Student: The target is a MoaD/ThiS family protein from a Thermoprotei archaeon.

Target sequence: MRWGMPLRIRVRYLGVLRDYLGVFEDVLEFDDGDYSIKDVLEAIRDIRPKYRRIESMLPMVWVYLNGKQVLPLSKVKVSDGDEVALMPTLHEGG

Starting nanobody sequence: QVQLVESGGGLVQAGGSLKVSCAASGRTSRIGLMAWFRQAPGKEREFVSGIKRGGSTYYADSVKGRFTISRDNTKNTVSLQMDSLKPEDTAVYYCAARPPYYPVDAPLDTFFYWGQGTQVTVSS

The predicted pose of the binder on its target:
């Protein structure tokens, strides 16, 4: 089924995520529409069960949109060609 | 996960109008394309209409020009206005949804979430 042109987001896995997942990136394809960082993270969890598993074992995973840190539940929108980098931390807090 | 609940079905005379609605709840970030399917007795379930989060609409040839799909992303509802109804439109109408992304091992035309259906009966 073809429902329009995809919006493509590059996801990079940093630190222990890269080692645990065995990959350093994914390219996600979304239908046309408005998508936030929250939408991208939910897509990763659906596509990679191992990510969902390690994420639950970590205090926090920092999210970077084109090199700028964003909050995981933020309404910050993503655009075609954006890069989302995920950096795990072993420390809780802010 | 995602729950879909249809409403608005009923009995209507040929040439009449009816509006069916579908409310989505749960993990709304997993809701991309929302669609209506229908199944008449003894027939296979068929696509009726769909609408993307961005507003793009799709219609089966058999309903084009008579049915209008609409969507409210803030309420996570989709509606199907059905005008000029014919007896052949009689069916159980199902709301369906899929994520806005394509999981690696899922067929492109797979809908993951389904409602229970609402009966639409068009009398001659």
């Amino acid at each position: 089924m073809r429902w329009g042109m995809p919006l493509r987001i590059r996801v990079r896995y940093l630190g222990v995520l890269r080692d645990y997942l065995g990959v350093f990136e994914d390219v996600l394809e979304f239908d046309d529409g408005d998508y936030s960082i929250k939408d991208v993270l939910e897509a990763i969890r659906d596509i990679r069960p191992k990510y969902r598993r390690i994420e639950s074992m970590l205090p926090m995973v920092w999210v970077y949109l084109n090199g700028k840190q964003v909050l995981p539940l933020s309404k910050v929108k993503v655009s075609d060609g954006d890069e989302v980098a995920l950096m795990p931390t072993l420390h809780e807090g802010g | 996960q995602v729950q879909l609940v249809e409403s608005g079905g009923g009995l209507v005379q040929a040439g009449g109008s009816l509006k069916v609605s579908c409310a989505a709840s749960g993990r709304t970030s997993r809701i991309g394309l929302m669609a209506w399917f229908r199944q008449a007795p003894g027939k296979e379930r068929e696509f009726v209409s769909g609408i993307k989060r961005g507003g793009s609409t799709y219609y089966a040839d058999s309903v084009k020009g008579r049915f209008t799909i609409s969507r409210d992303n803030t309420k996570n509802t989709v509606s199907l206005q059905m005008d000029s109804l014919k007896p052949e439109d009689t069916a159980v109408y199902y709301c369906a949804a899929r994520p806005p992304y394509y999981p690696v091992d899922a067929p492109l035309d797979t809908f993951f979430y389904w409602g229970q259906g609402t009966q639409v009966t068009v009398s001659s």

Every structure and binding outcome here comes from prediction, and none from measurement.

Student: Numbering sequentially along each chain, what does the nanobody mutation Gly54→Asn do?

Tutor: It is predicted to bind better. The starting nanobody cannot be placed reliably on the target, whereas the mutant can, with Asn54 in CDR2 resting against target Gly4. That contact may help, as may the stiffer backbone that comes from replacing glycine. This becomes the running best.

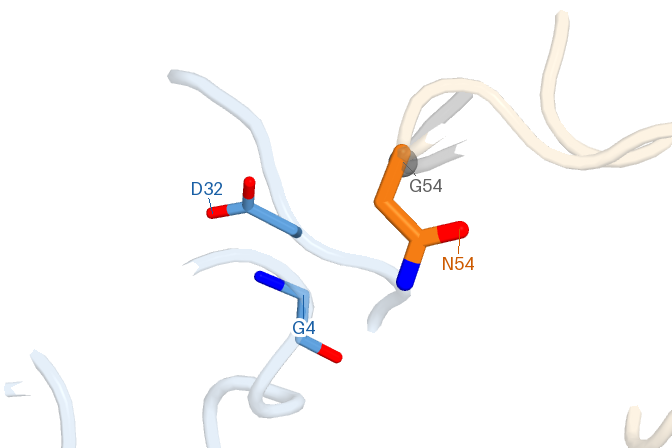
Gly54→Asn near target Gly4 and Asp32, with the old binder overlaid on the new pose, the old side chain gray, the new one orange and target residues blue. These views use one predicted model apiece and draw its polar contacts as dashes; the discussion ignores those that don't recur across predictions.

Student: What about Tyr58→Thr, also in CDR2?

Tutor: The calculation has no real preference. Tyr58 has no consistent target partner, while in a shifted pose Thr58 meets target Trp3, as do nanobody Leu33 and Phe47. Nanobody Arg27, however, loses its salt bridge to target Glu42. The gains and losses may cancel, and Tyr58 stays.

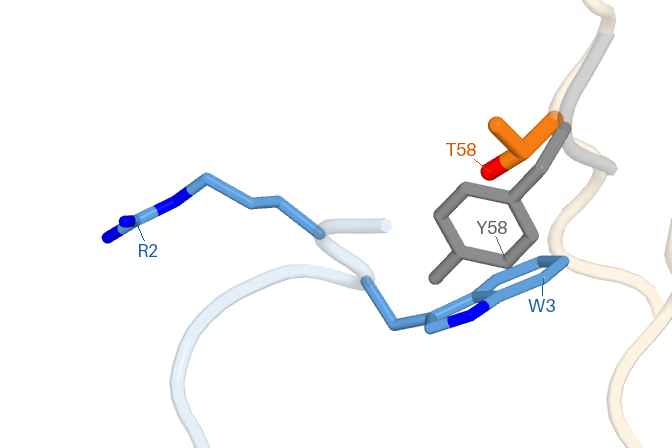
Tyr58→Thr beside target Arg2 and Trp3, with the old binder overlaid on the new pose.

Student: And Leu108→Glu, in CDR3?

Tutor: Predicted binding is essentially unchanged. Neither side chain makes lasting contact with the target in this pose, which probably explains why adding a charge matters so little. The mutation is not kept.

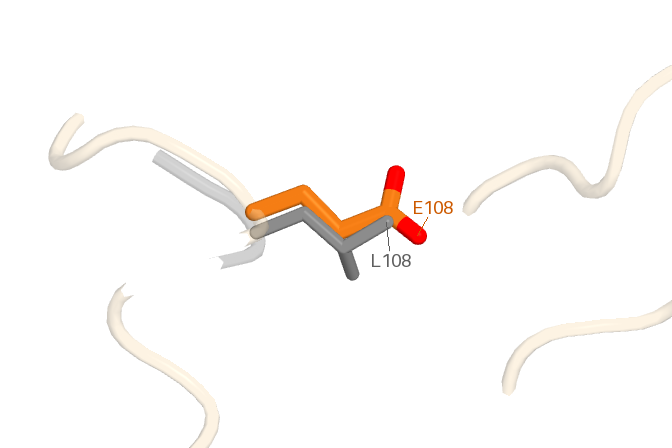
Leu108→Glu, with no target residue close enough to be drawn.

Student: How does Ser29→Gly/Tyr101→Ile fare?

Tutor: It underperforms in silico, and its placement becomes uncertain. In the running best, Ser29 of CDR1 hydrogen bonds to target Asp39. Tyr101 of CDR3 lies between Phe30 on a target strand and Ala43, Asp46 and Ile47 on a target helix, hydrogen bonding to Asp46. Either loss could be responsible.

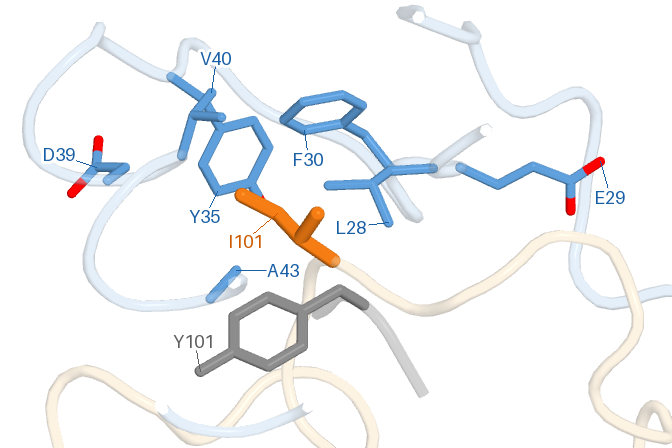
Tyr101→Ile among target residues including Phe30, Tyr35, Asp39 and Ala43.

Student: What does Tyr101→Ile do alone?

Tutor: This mutant is also predicted to bind worse, again without a dependable pose, so losing the tyrosine is enough. Isoleucine is hydrophobic, but it is shorter and has no hydroxyl. It probably cannot both fill the space and bond to target Asp46.

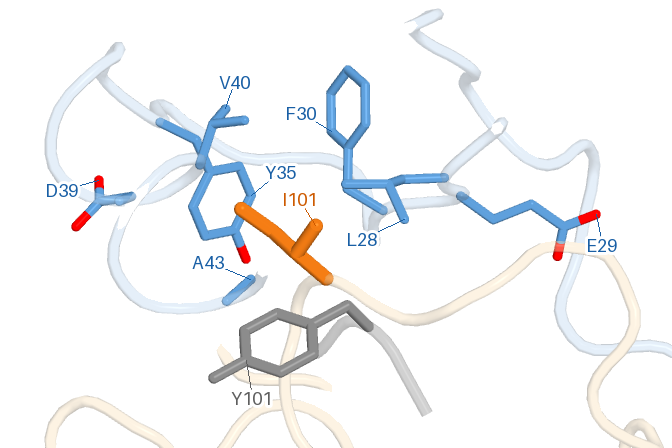
Tyr101→Ile with target Leu28, Phe30, Tyr35 and Ala43 nearby.

Student: What happens with Pro100→Phe/Leu108→Glu/Phe111→Ile, all in CDR3?

Tutor: The combination is expected to enhance affinity greatly. Phe100 keeps proline's backbone hydrogen bond to target Asp31 and its contacts with Asp31 and Tyr35, and adds target Phe30. The pose shifts, Glu108 now touches target Met1, and nanobody Leu33, Phe47 and Lys52 engage target Trp3, although the bridge from nanobody Arg27 to target Glu42 goes. Position 111 has no regular target contact before or after.

A firmer hold on the target's N-terminus may contribute, but no single mutation can take the credit. All three enter the running best.

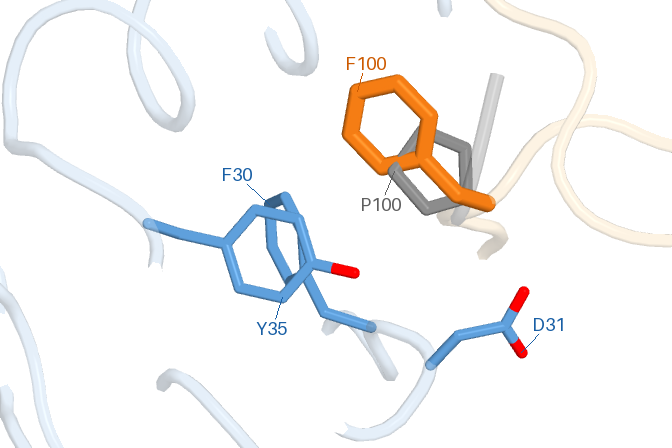
Pro100→Phe beside target Phe30, Asp31 and Tyr35.

Student: How about Tyr101→Trp/Phe112→Val?

Tutor: The calculation strongly disfavors it and finds no trustworthy pose. Tryptophan may be too bulky for the tyrosine's place between the target's strand and helix, and it lacks the hydroxyl. The pair also removes Phe112, a CDR3 ring that touches target Met1, so the cause could be shared.

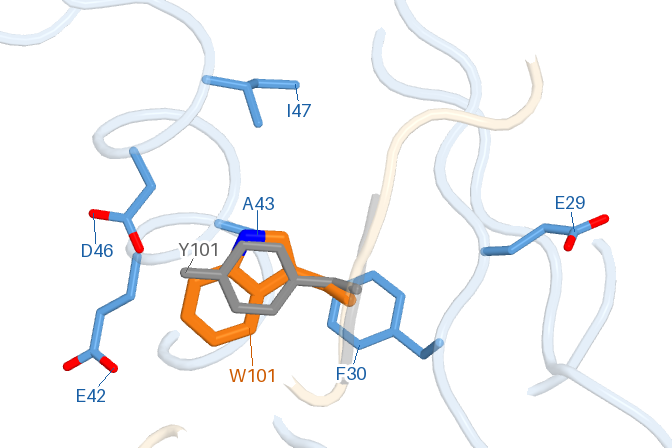
Tyr101→Trp with target Phe30, Ala43, Asp46 and Ile47.

Student: And Tyr101→Arg?

Tutor: It is predicted to bind far worse, with no reliable placement. Arginine could in principle pair with target Asp46, but the tyrosine's other partners, target Phe30, Ala43 and Ile47, are nonpolar. A flexible, charged side chain probably suits them much less than a flat ring.

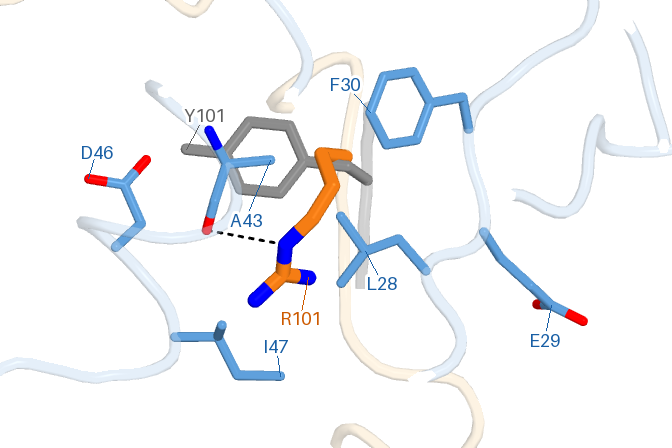
Tyr101→Arg among target Phe30, Ala43, Asp46 and Ile47.

Student: What comes of Tyr58→Thr/Pro99→Tyr?

Tutor: This pair outperforms the running best in silico. Tyr58 touches target Trp3 in the current pose, and Thr58 preserves that contact. Nanobody Lys52 now lies against Trp3 and Ser56 hydrogen bonds to it, while nanobody Phe47 leaves Trp3 and Phe112 leaves target Met1. In CDR3, Pro99 only grazes target Asp31, and Tyr99 has no settled partner.

The smaller threonine may let CDR2 close around Trp3. Yet it made little difference alone in an earlier background, and removing the proline could reshape CDR3. Both mutations are carried forward.

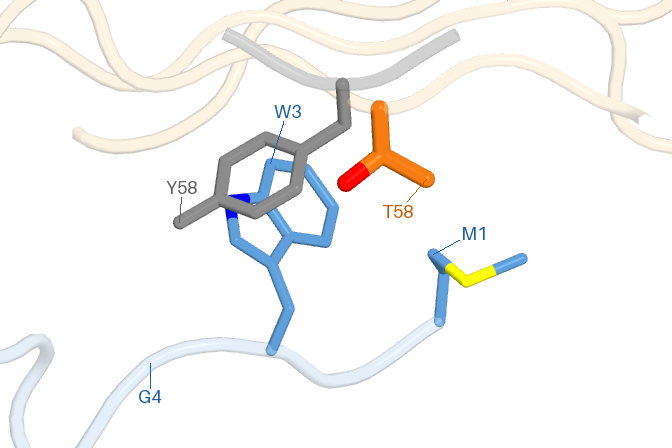
Tyr58→Thr near target Met1, Trp3 and Gly4.

Student: What is the effect of Tyr102→Asn?

Tutor: A large drop in affinity is expected, and the pose becomes unreliable. Tyr102 in CDR3 holds Glu29, on a target strand, through backbone pairing, further hydrogen bonding and close packing. Asparagine can form hydrogen bonds too, but without the ring's reach and surface it may fail to keep the loop in place.

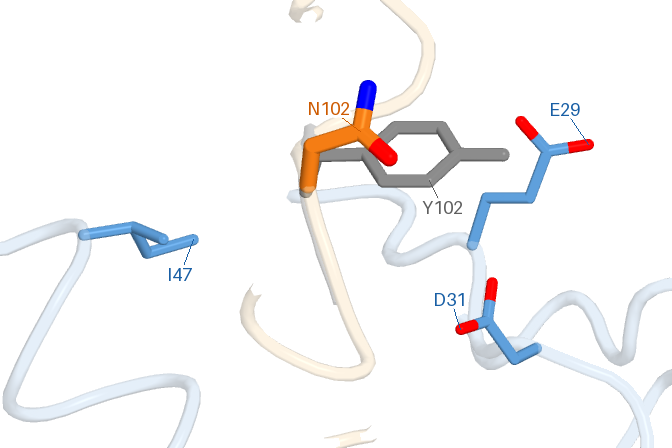
Tyr102→Asn near target Glu29, Asp31 and Ile47.

Student: What about Tyr101→Phe/Pro103→Tyr?

Tutor: The calculation disfavors it. Phe101 retains the tyrosine's packing but loses the hydrogen bond to target Asp46. Pro103 in CDR3 touches target Ile47, and Tyr103 extends that to target Asp26 and Leu28, while nanobody Lys52 loses contact with target Asp31. The missing hydroxyl is a plausible cause, though so is the loss of proline's rigidity.

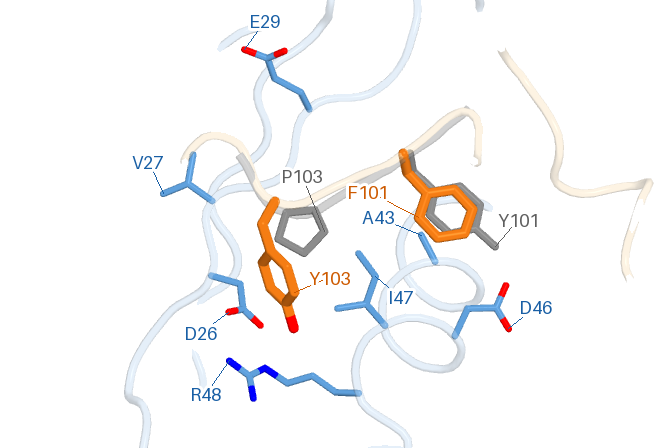
Tyr101→Phe/Pro103→Tyr with target residues including Asp26, Ala43, Asp46 and Ile47.

Student: And Lys52→Tyr/Tyr102→Asn?

Tutor: It underperforms badly in silico. Lys52 in CDR2 hydrogen bonds to the backbone of target Trp3 and forms a salt bridge with target Asp32. In a shifted pose, Tyr52 merely rests against target Asp31 and Asp32, and Asn102 abandons target Glu29 for Met5. Nanobody Ser56 and Thr58 also let go of target Trp3. Since Tyr102→Asn is very costly alone, the effect of Tyr52 remains unclear.

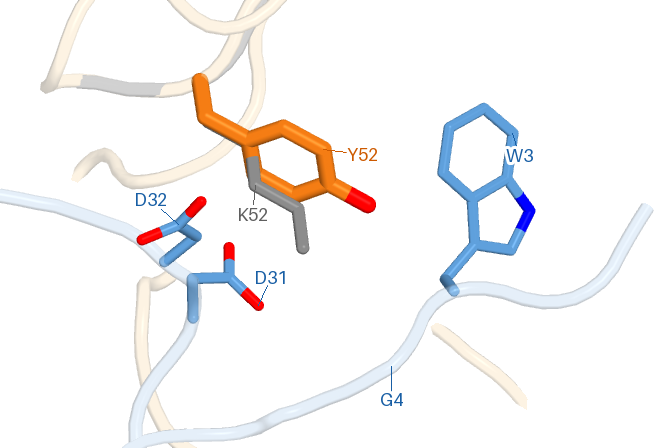
Lys52→Tyr near target Trp3, Asp31 and Asp32, with the old binder overlaid on the new pose.

Student: How does Arg30→Phe/Pro103→Val/Glu108→Ser compare?

Tutor: It is predicted to bind much worse, and no clear pose emerges. In the running best, Arg30 of CDR1 forms a salt bridge with target Asp46, Pro103 touches target Ile47, and Glu108 lies against target Met1 and hydrogen bonds to its backbone. The mutant gives up two charges and a loop-stiffening proline together, so the blame cannot be divided.

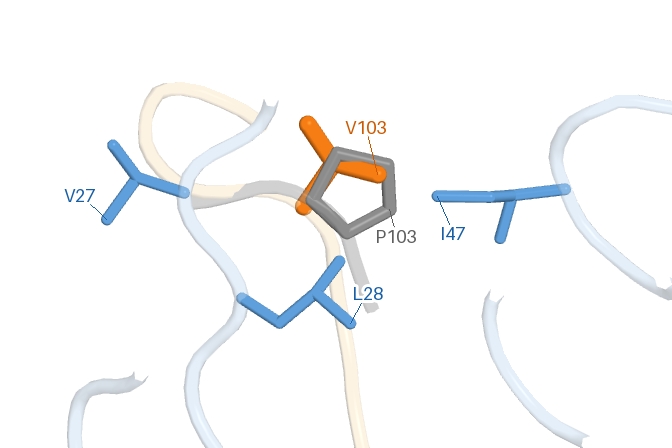
Pro103→Val beside target Val27, Leu28 and Ile47.

Student: What does Lys52→Arg/Phe100→Arg do?

Tutor: It is expected to reduce affinity. Arg52 forms a salt bridge with target Asp31, but loses the lysine's links to target Trp3 and Asp32. Arg100 keeps the backbone bond to Asp31 without the ring's packing against target Phe30, Asp31 and Tyr35. Positive charge beside this acidic loop apparently does not make up for the lost fit.

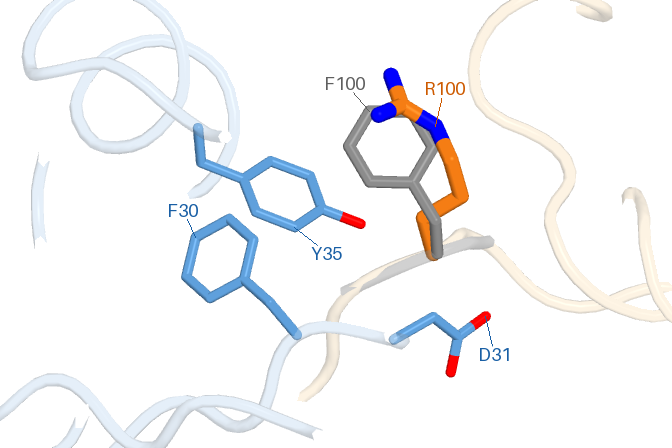
Phe100→Arg beside target Phe30, Asp31 and Tyr35.

Student: And Thr58→Asn/Phe100→Arg/Pro103→Ile?

Tutor: This mutant is heavily disfavored by the calculation. Asn58 still touches target Trp3, and Ile103 reaches target Asp26 and Arg48 as well as Ile47. Arg100 again keeps only its backbone bond. Nanobody Arg27 loses its bridge to target Asp46, and Glu108 releases target Met1. These scattered losses suggest a poorer overall fit, without singling out a mutation.

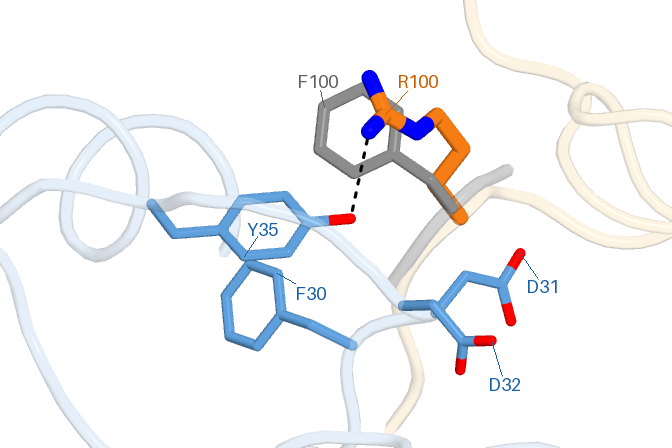
Phe100→Arg with target Phe30, Asp31, Asp32 and Tyr35.

Student: What about Asn54→Arg/Arg98→Lys/Tyr102→Arg?

Tutor: Predicted binding is far worse. Arg54 turns a glancing contact with target Asp32 into a salt bridge, and Lys98 in CDR3 preserves the arginine's bridge to target Asp31. Arg102 keeps the backbone pairing with target Glu29 and adds a bridge, but loses the ring's packing. Nanobody Phe47, Lys52 and Ser56 lose contacts with target Met1, Asp31 and Trp3, respectively. Exposed salt bridges compete with water and may not repay those losses.

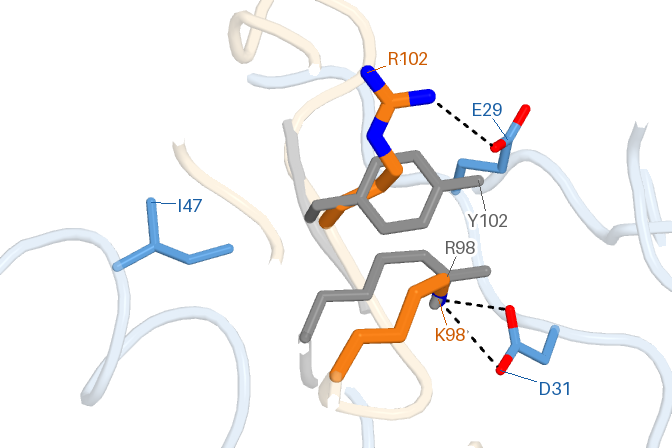
Tyr102→Arg and Arg98→Lys near target Glu29, Asp31 and Ile47.

Student: How does Ile51→Phe/Arg98→Lys/Phe100→Ala fare?

Tutor: It underperforms by a wide margin in silico. Ile51 in CDR2 only brushes target Trp3, and Phe51 has no lasting target contact. Lys98 still bridges to target Asp31, while Ala100 retains just the backbone bond to it. Nanobody Ser56 and Thr58 both lose Trp3. Disturbing CDR2 and emptying the space at position 100 could each contribute.

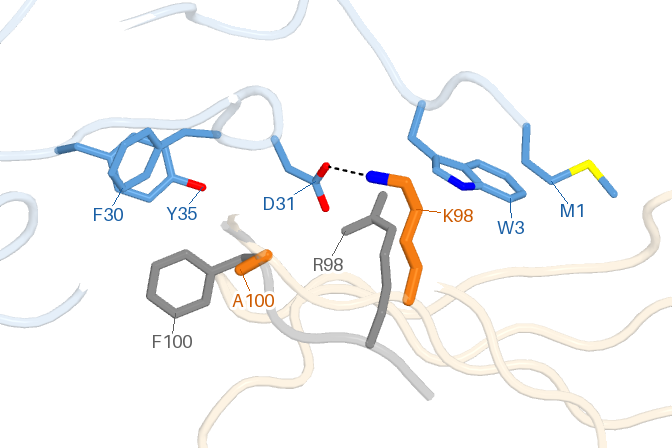
Phe100→Ala and Arg98→Lys with target Trp3, Phe30, Asp31 and Tyr35.

Student: What happens with Phe100→Glu?

Tutor: It is predicted to bind about equally well. Glu100 loses target Phe30 but keeps the backbone bond to target Asp31 and still lies against Asp31 and Tyr35. Nanobody Arg30 switches its salt bridge from target Asp46 to Asp39. So a ring is not essential here. Contact with Asp31 and Tyr35, which the arginine and alanine mutants lack, may matter more. The running best keeps Phe100.

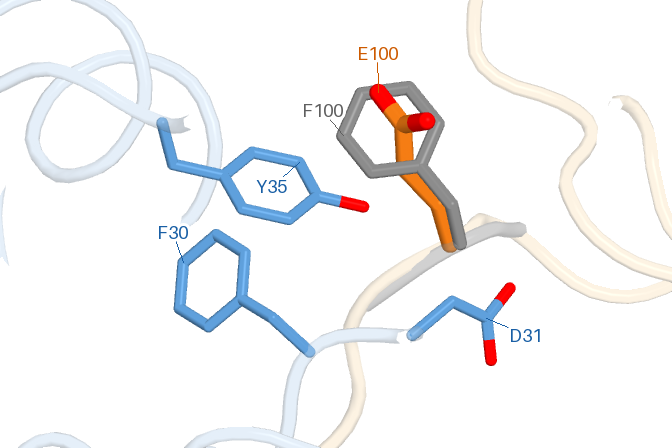
Phe100→Glu beside target Phe30, Asp31 and Tyr35.

Student: And Asn54→Arg/Tyr101→Thr?

Tutor: The pair is expected to reduce affinity sharply. Arg54 only skims target Asp32, Gly33 and Asp34. Thr101 touches target Phe30 and Ala43 and hydrogen bonds to the backbone of target Glu29, but no longer reaches Asp46 or Ile47. Nanobody Glu108 also loses its hydrogen bond to target Met1. Threonine's short reach would fit the other results at position 101, though Arg54 may share the blame.

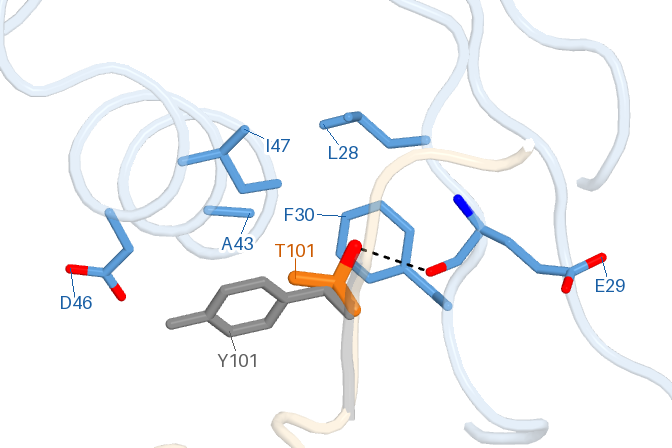
Tyr101→Thr with target Glu29, Phe30, Ala43, Asp46 and Ile47.

Student: Which design is best overall?

Tutor: The one carrying Gly54→Asn/Tyr58→Thr/Pro99→Tyr/Pro100→Phe/Leu108→Glu/Phe111→Ile. It is predicted to bind far better than the starting nanobody, with a confidently modelled interface.

Final sequence: QVQLVESGGGLVQAGGSLKVSCAASGRTSRIGLMAWFRQAPGKEREFVSGIKRNGSTTYADSVKGRFTISRDNTKNTVSLQMDSLKPEDTAVYYCAARYFYYPVDAPEDTIFYWGQGTQVTVSS

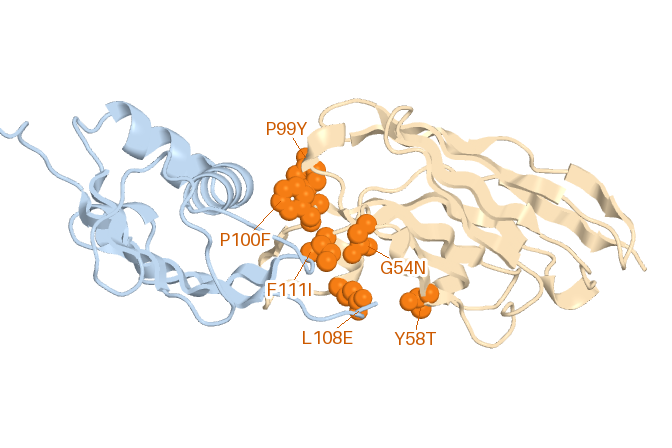
The final complex, with the target pale blue, the binder pale orange and side chains that differ from the start as orange spheres.

Student: What does this target want from a binder?

Tutor: The predictions favor a CDR3 laid along the target's strand and adjoining loop, with nanobody positions 100, 102 and 104 making backbone hydrogen bonds to target Asp31, Glu29 and Val27. Tyrosine is preferred at 101, where its ring meets target Phe30, Ala43 and Ile47 and it hydrogen bonds to Asp46, and at 102, against target Glu29. Position 100 accepts phenylalanine or glutamate, both reaching target Tyr35. Every mutant replacing Pro103 fares worse, though none changes it alone.

The favored design also surrounds target Trp3 with nanobody Leu33, Lys52, Ser56 and Thr58, and holds target Met1 with framework Phe47 and with Glu108. Its positive charges have specific partners: nanobody Arg27 and Arg30 pair with target Asp46, Lys52 with target Asp32, and Arg98 with target Asp31.

The calculations argue against replacing Tyr101 or Tyr102, loosening the hold on the target's N-terminus, or trading a well-fitted ring for arginine simply because an acidic residue is nearby.